# Side-chain swaps in a minibinder against a YokE-like PH domain

A binder at this site has to cover exposed nonpolar side chains while satisfying the hydroxyls, amides and backbone groups between them, mostly on loops. The target is a YokE-like PH domain-containing protein from Bacillota, and the binder is a helical protein of 77 residues. Every structure and binding effect described here is predicted by computation, not measured.

Target sequence: MTLFMNEKDMNEMLASICPDGETYQGKAWGTLMSGTAEMLALGALSNVYCYVGVTEKTLVIAVLETFDISHIYGKICIPFDQFDELKVQKGLLPSQRIIKAKSGKTKIKLSLVNNSITAKIKDQKQGMLAICEVLERLKH

Starting binder: MLEVIKKVYEFLENNKDKVKEMVPPGTDIEEFAEAGVYELIYHFGSLLGEKVTDKKLKKYSKEIKKAKNHLIKILNQ

Structure prediction before any mutation:
């Protein structure tokens, strides 16, 4: 059993759920935190790893299985025009960004960081910044 | 939370070489170690069914700091 995420899995899993005709502007690993609607069934548990991507018009999240991060547990796709609330904030760590979003009954709190002790993702910082830049433009 | 932090120590001891490989050139070691320990606490909390909250992270800040310092030692070896 490995705890190590990797770029191949990220690319494959995000590609498998990319909306037709859309292209990722940024991809990164992240953590879905307590308060996410899909995690209410997991609400007695803590946070889960995920792979995150943004296209020109959709936020896409591949939620990983806690006991086997080589498998997708769930998928969250939120078109940008369906956001009821969207915030991009600094986290506790200097390199951390917290994304909070609401779309109908779906509420997410997502953590992105530059580095990972468990993920070999070459362009993690670039991917995180691209995701945040795309989402921040929506608030303008 | 103490059982979760024990798992963090076990992971670090069992994966010293691989953990060292994860540090990008020019990285602030203290920042990397703090982020890494938080990452592992969240993951092992989920595996053990422990709800890891901001309140608990503050309550166990001494134990978390010790785990961070342990990781810094590993990274400097």
């Amino acid at each position: 059993m490995t705890l190590f995420m990797n770029e191949k899995d990220m690319n494959e899993m995000l590609a498998s759920i990319c909306p037709d005709g859309e292209t990722y502007q940024g991809k990164a690993w992240g953590t879905l935190m307590s308060g996410t609607a899909e995690m209410l069934a997991l609400g007695a548990l803590s946070n889960v790893y995920c792979y995150v991507g943004v296209t020109e018009k959709t936020l896409v999240i591949a939620v990983l299985e806690t006991f086997d991060i080589s498998h997708i547990y769930g998928k969250i796709c939120i078109p940008f025009d369906q956001f009821d609330e969207l915030k991009v904030q600094k986290g506790l760590l200097p390199s951390q960004r917290i994304i909070k979003a609401k779309s109908g009954k779906t509420k997410i709190k997502l953590s992105l960081v530059n580095n990972s002790i468990t993920a070999k993702i070459k362009d993690q910082k670039q991917g995180m910044l691209a995701i945040c830049e795309v989402l921040e433009r929506l608030k303008h | 939370m103490l059982e979760v932090i024990k798992k963090v120590y076990e992971f670090l001891e069992n994966n010293k070489d691989k953990v060292k490989e994860m540090v990008p050139p020019g990285t602030d070691i203290e920042e990397f170690a703090e982020a890494g320990v938080y990452e592992l606490i969240y993951h092992f909390g989920s595996l053990l069914g422990e709800k890891v909250t901001d309140k608990k992270l503050k309550k166990y800040s001494k134990e978390i700091k010790k785990a961070k310092n342990h990781l810094i030692k590993i990274l400097n070896q």

Each variant is compared with the parent, the best design so far. All swaps are in the binder.

## M to Q at position 22, T to V at 27, F to W at 32

M22 in helix 1 contacts target F4, I117 and K120. Loop residue T27 grazes target N115, and F32 in helix 2 covers N115, S116 and I117. The variant is predicted to be tolerated, and the parent stays. Q22 trades the K120 contact for a hydrogen bond to the target's A119 backbone, V27 still grazes N115, and W32 retains N115 and I117. Gains and losses may balance.

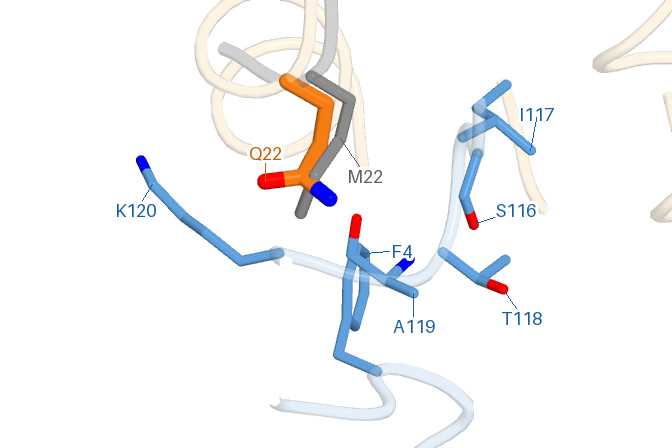
M to Q at position 22 near target F4, I117 and A119, with the old side chain gray, the new one orange and target residues blue. Throughout, dashed lines are the polar contacts of just the one model drawn; a bond that most other predictions lack is treated as absent in the text.

## E to W at position 31, Y to L at 38, F to E at 44

In helix 2, E31 hydrogen-bonds to target S95, while Y38 and F44 rest on target L93 and L3. These swaps are predicted to be damaging. No reliable binding pose emerges, possibly because a hydrogen bond is lost and a charge faces a leucine.

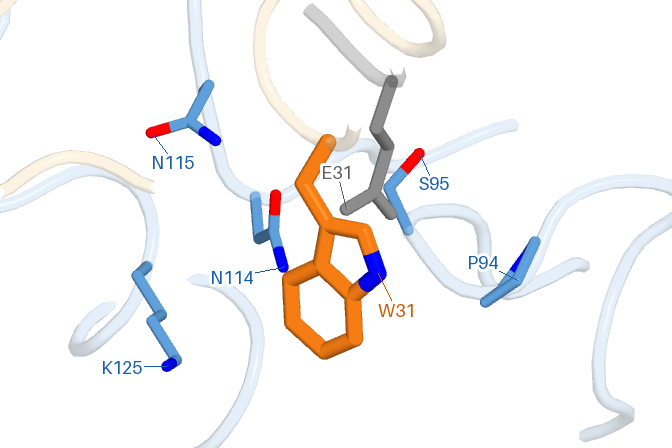
E to W at position 31 near target S95, N114 and N115.

## F to Y at position 32, G to M at 36, L to F at 40

F32, G36 and L40 all meet target I117, the glycine only lightly. The combination is predicted to be damaging. Its placement is uncertain, and three larger side chains may crowd the isoleucine.

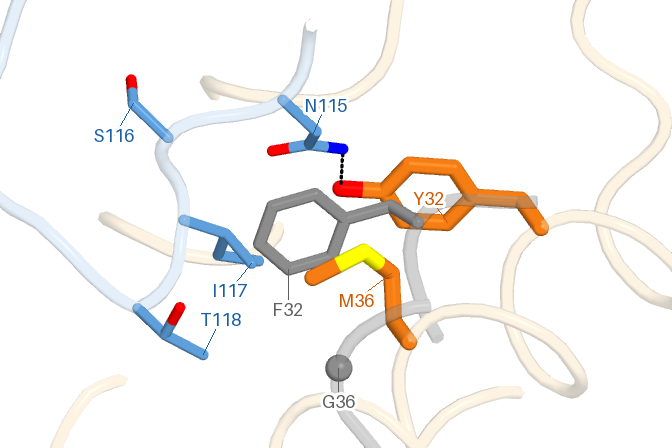
F to Y at position 32 and G to M at 36 beside target N115 through T118.

## N to Q at position 15, K to H at 51

N15 in helix 1 brushes target F4, and loop residue K51 has no persistent partner. Both swaps together are predicted to be tolerated, leaving the parent in place. The new residues engage the target just as little, which probably explains the tie.

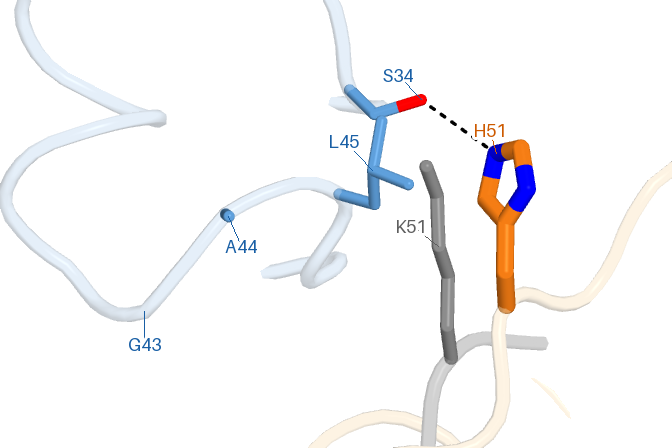
K to H at position 51 near target S34 and L45.

## F to A at position 11, K to E at 18

In helix 1, F11 lies against target L3 and F4, and K18 against F4. The pair is predicted to be damaging. The complex is no longer well defined, perhaps because shorter side chains uncover this nonpolar patch.

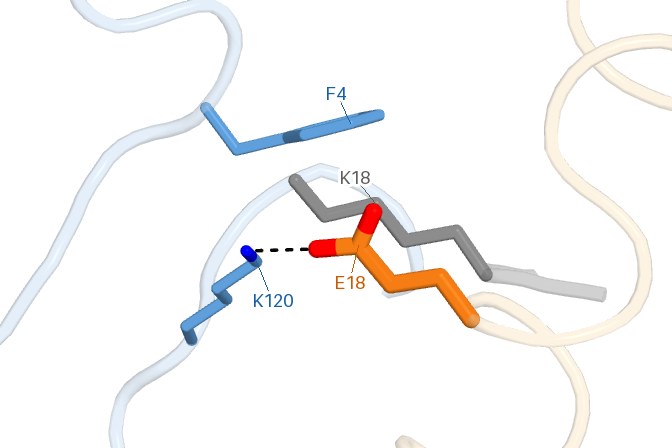
K to E at position 18 near target F4 and K120.

## E to K at position 39, L to F at 40, V to R at 52

E39 touches target W29 and hydrogen-bonds to Y49, S116, T118 and the I117 backbone. L40 contacts target I117, and the backbone of loop residue V52 bonds to target S46. This variant is predicted to be damaging and lacks a dependable pose. Lysine cannot accept hydrogen bonds as glutamate does, a plausible cause among the three swaps.

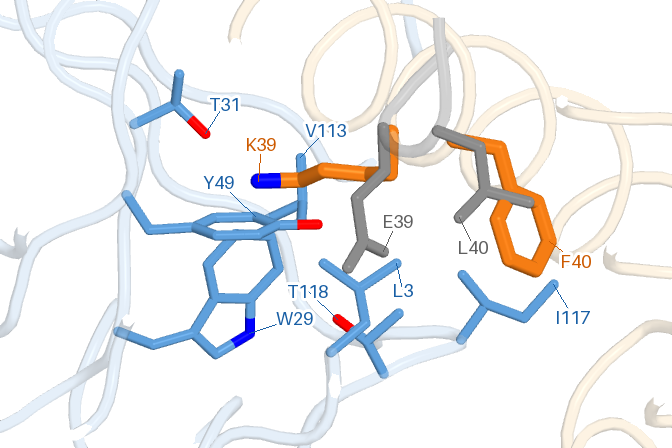
E to K at position 39 and L to F at 40, overlaid on the parent's pose near target W29, Y49 and I117.

## S to G at position 46, K to F at 51

Binder S46 in helix 2 bonds to the target's N47 backbone, while K51 makes no lasting contact. The change is predicted to be tolerated and is not carried forward. G46 loses that bond, but F51 reaches target S34, L45 and S46, and binder G45 gains a backbone bond to target S46. These gains may offset the loss.

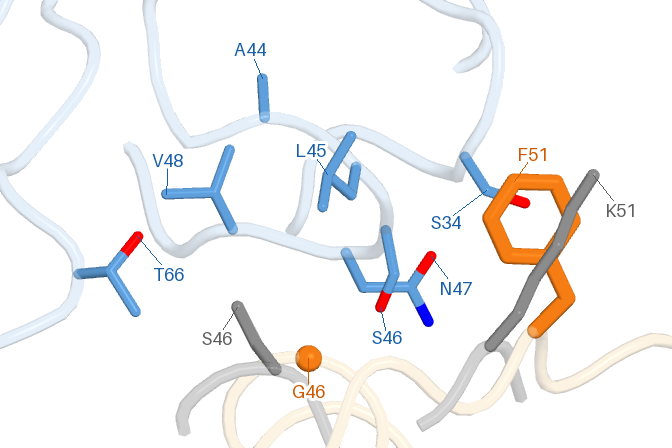
S to G at position 46 and K to F at 51 near target S34, L45, S46 and N47.

## K to W at position 18, E to D at 31

K18 leans on target F4, and E31 bonds to target S95. The swaps are predicted to be damaging, with no trustworthy pose. Tryptophan may be too bulky, or aspartate too short.

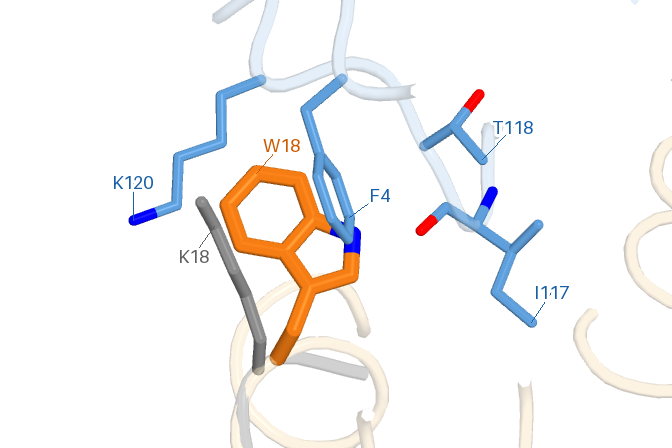
K to W at position 18, overlaid on the parent's pose near target F4 and K120.

## F to W at position 11, P to Q at 24, G to L at 36

F11 covers target L3 and F4, while loop residue P24 and G36 skim target N115 and I117, respectively. This set is predicted to be damaging. The binder finds no settled position, and added bulk at 11 or 36 could be responsible.

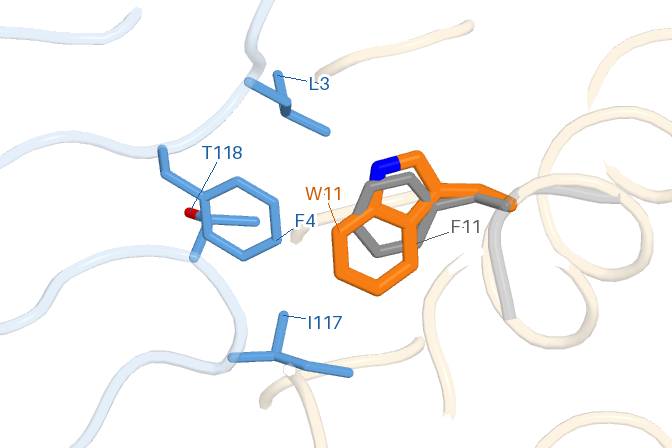
F to W at position 11, overlaid on the parent's pose near target L3 and F4.

## E to N at position 39, V to I at 52

E39 links target Y49 to the S116–T118 loop, and V52 bonds to target S46 through its backbone. The variant is predicted to be damaging, and its pose is unresolved. Isoleucine keeps the same backbone groups, so the shorter, neutral asparagine is the likelier cause.

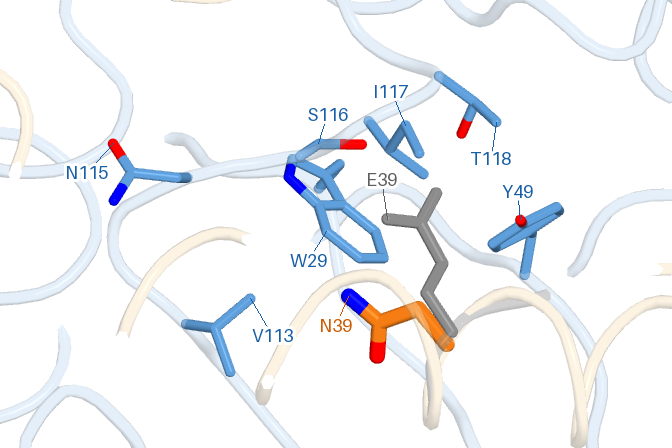
E to N at position 39, overlaid on the parent's pose near target Y49, S116 and T118.

## M to Q at position 22, A to D at 35, H to F at 43

M22 contacts target F4, I117 and K120. In helix 2, A35 grazes target L93, and H43 meets target L3 and Y49. The combination is predicted to be strongly advantageous and becomes the parent.

D35 hydrogen-bonds to target S95 and to both the side chain and backbone of N115. Q22 bonds to the target's T118 backbone, and F43 extends its contacts to target T66. Binder E21 and E31 also gain bonds to target K120 and N114. The carboxylate at 35 seems well matched to these polar loops, although no swap is isolated.

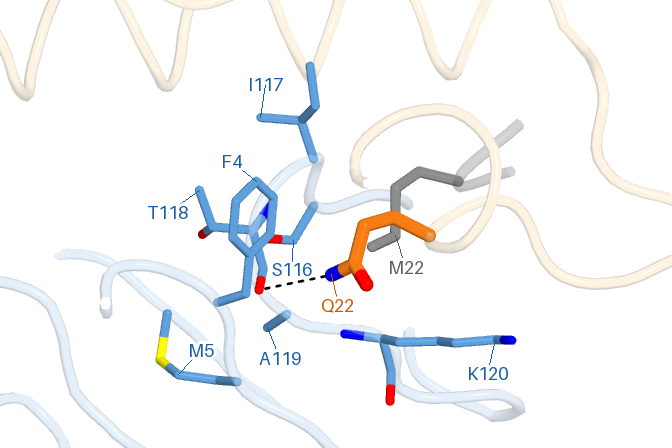
M to Q at position 22 near target F4, I117 and T118.

## F to I at position 11, E to D at 39, L to I at 71

F11 contacts target L3 and F4, E39 holds its hydrogen-bond network, and L71 in helix 3 meets target I117. Although conservative, the swaps are predicted to be severely damaging. No convincing pose remains. Aspartate keeps the charge but may lack the reach, and either isoleucine could also fit poorly.

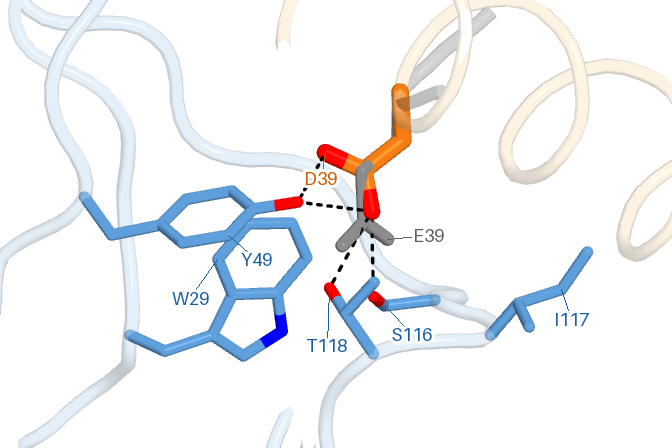
E to D at position 39 near target Y49, S116 and T118.

## Y to F at position 38, E to L at 39

Y38 rests on target L93, beside E39 and its bonds to target Y49, S116 and T118. This pair is predicted to be severely damaging, leaving the pose uncertain. Position 38 keeps its ring, so suspicion falls on leucine, whose side chain cannot hydrogen-bond.

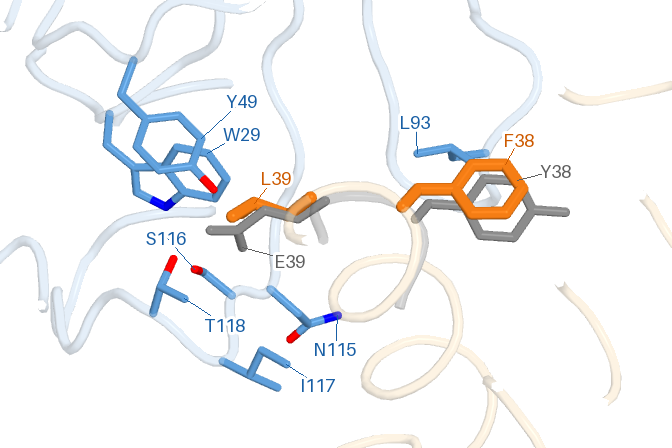
Y to F at position 38 and E to L at 39 near target Y49, L93 and T118.

## E to Q at position 31, E to R at 50, L to K at 71

E31 now bonds to target N114 and N115, loop residue E50 brushes target S46, and L71 contacts target I117. The variant is predicted to be severely damaging and cannot be placed reliably. Likely costs include a weaker hydrogen-bond acceptor at 31 and a charge beside I117.

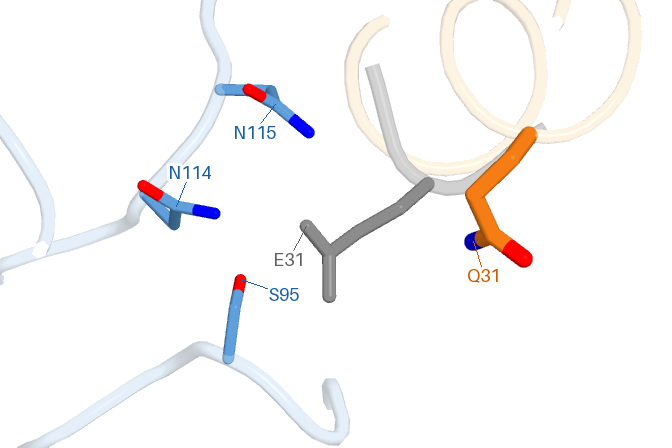
E to Q at position 31 near target S95, N114 and N115.

## P to A at position 24, F to H at 32

P24 lightly touches target I121 and K122, while F32 covers target N115 through I117. These swaps are predicted to be severely damaging. A pose survives, with A24 out of contact and H32 bonding to the target's S116 backbone. However, both H32 and E39 lose packing against I117, and Q22 slips off target F4. The new bond apparently cannot compensate, and losing proline may also loosen the binder's loop.

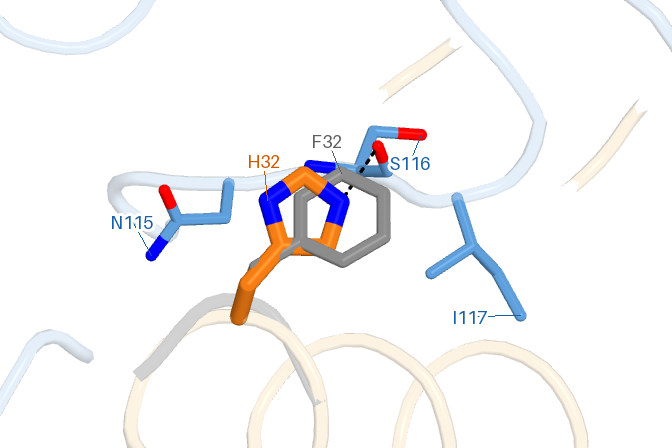
F to H at position 32 beside target N115, S116 and I117.

## F to W at position 32, F to Y at 44

F32 lies over target N115 through I117, and F44 has no consistent contact in this parent. The pair is predicted to be advantageous and becomes the new parent. W32 contacts N115 and I117, while Y44 just reaches target L3. The contacts do not explain the gain well. W32 also appears in an earlier neutral variant, so its benefit may depend on the other swaps.

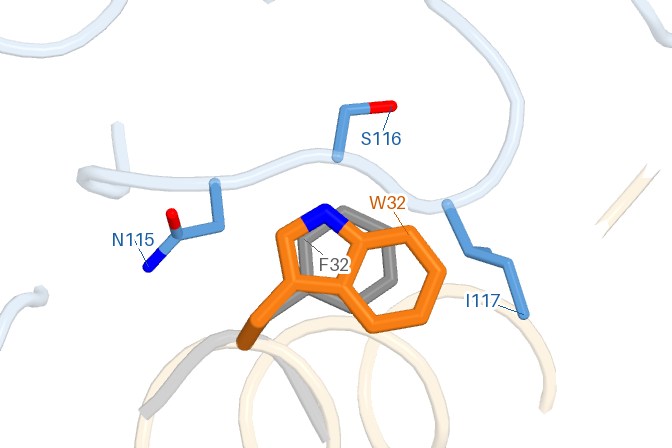
F to W at position 32 beside target N115, S116 and I117.

## K to N at position 18, F to H at 43, D to L at 54

K18 contacts target F4, F43 meets target M1, L3, Y49 and T66, and D54 in helix 3 touches target L92. The variant is predicted to be tolerated, so the parent stands. N18 contacts M1 and F4, H43 keeps L3 and Y49, and L54 stays on L92. Since restoring histidine has little effect in this company, D35 looks a likelier source of the earlier large gain than F43.

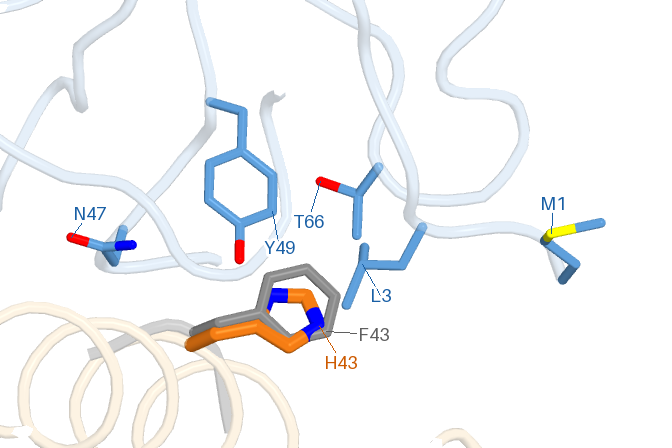
F to H at position 43 near target M1, L3, Y49 and T66.

## What the target asks of a binder

The best design carries Q22, W32, D35, F43 and Y44. It has a confidently modelled interface and is predicted to bind far better than the start.

Final binder: MLEVIKKVYEFLENNKDKVKEQVPPGTDIEEWAEDGVYELIYFYGSLLGEKVTDKKLKKYSKEIKKAKNHLIKILNQ

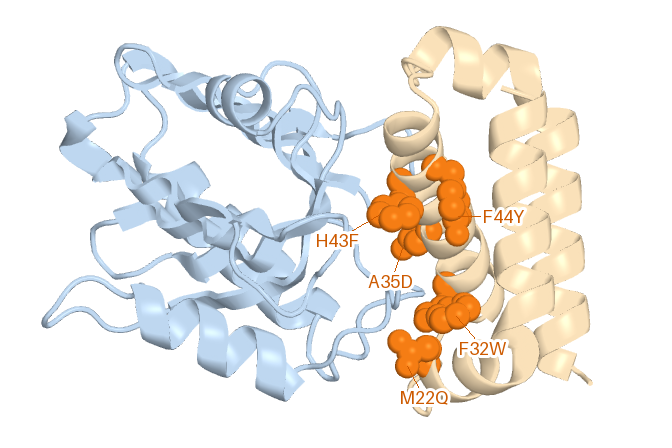
The final complex, with the target pale blue, the binder pale orange and side chains that differ from the start as orange spheres.

The predictions favor acidic side chains on helix 2 facing the target's polar groups. Binder E39 serves target Y49 and S116 through T118, while E31 and D35 serve S95, N114 and N115. Every variant replacing E39 or E31 fares worse, even with similar residues, though always alongside other swaps.

They also favor nonpolar cover around these bonds: binder F11 on target L3 and F4, Y38 on L93, and L40, L71 and a phenylalanine or tryptophan at 32 on I117. Binder Q22 adds backbone hydrogen bonds beside that patch, and position 43 accepts either phenylalanine or histidine. Positions 15, 46, 51 and 54 appear more permissive.

Since the swaps come in groups, the cautions are inferences. The predictions argue against shortening or neutralizing E31 and E39, resizing F11, adding bulk at 36 or 40, and trading nonpolar contact with target I117 for a polar side chain.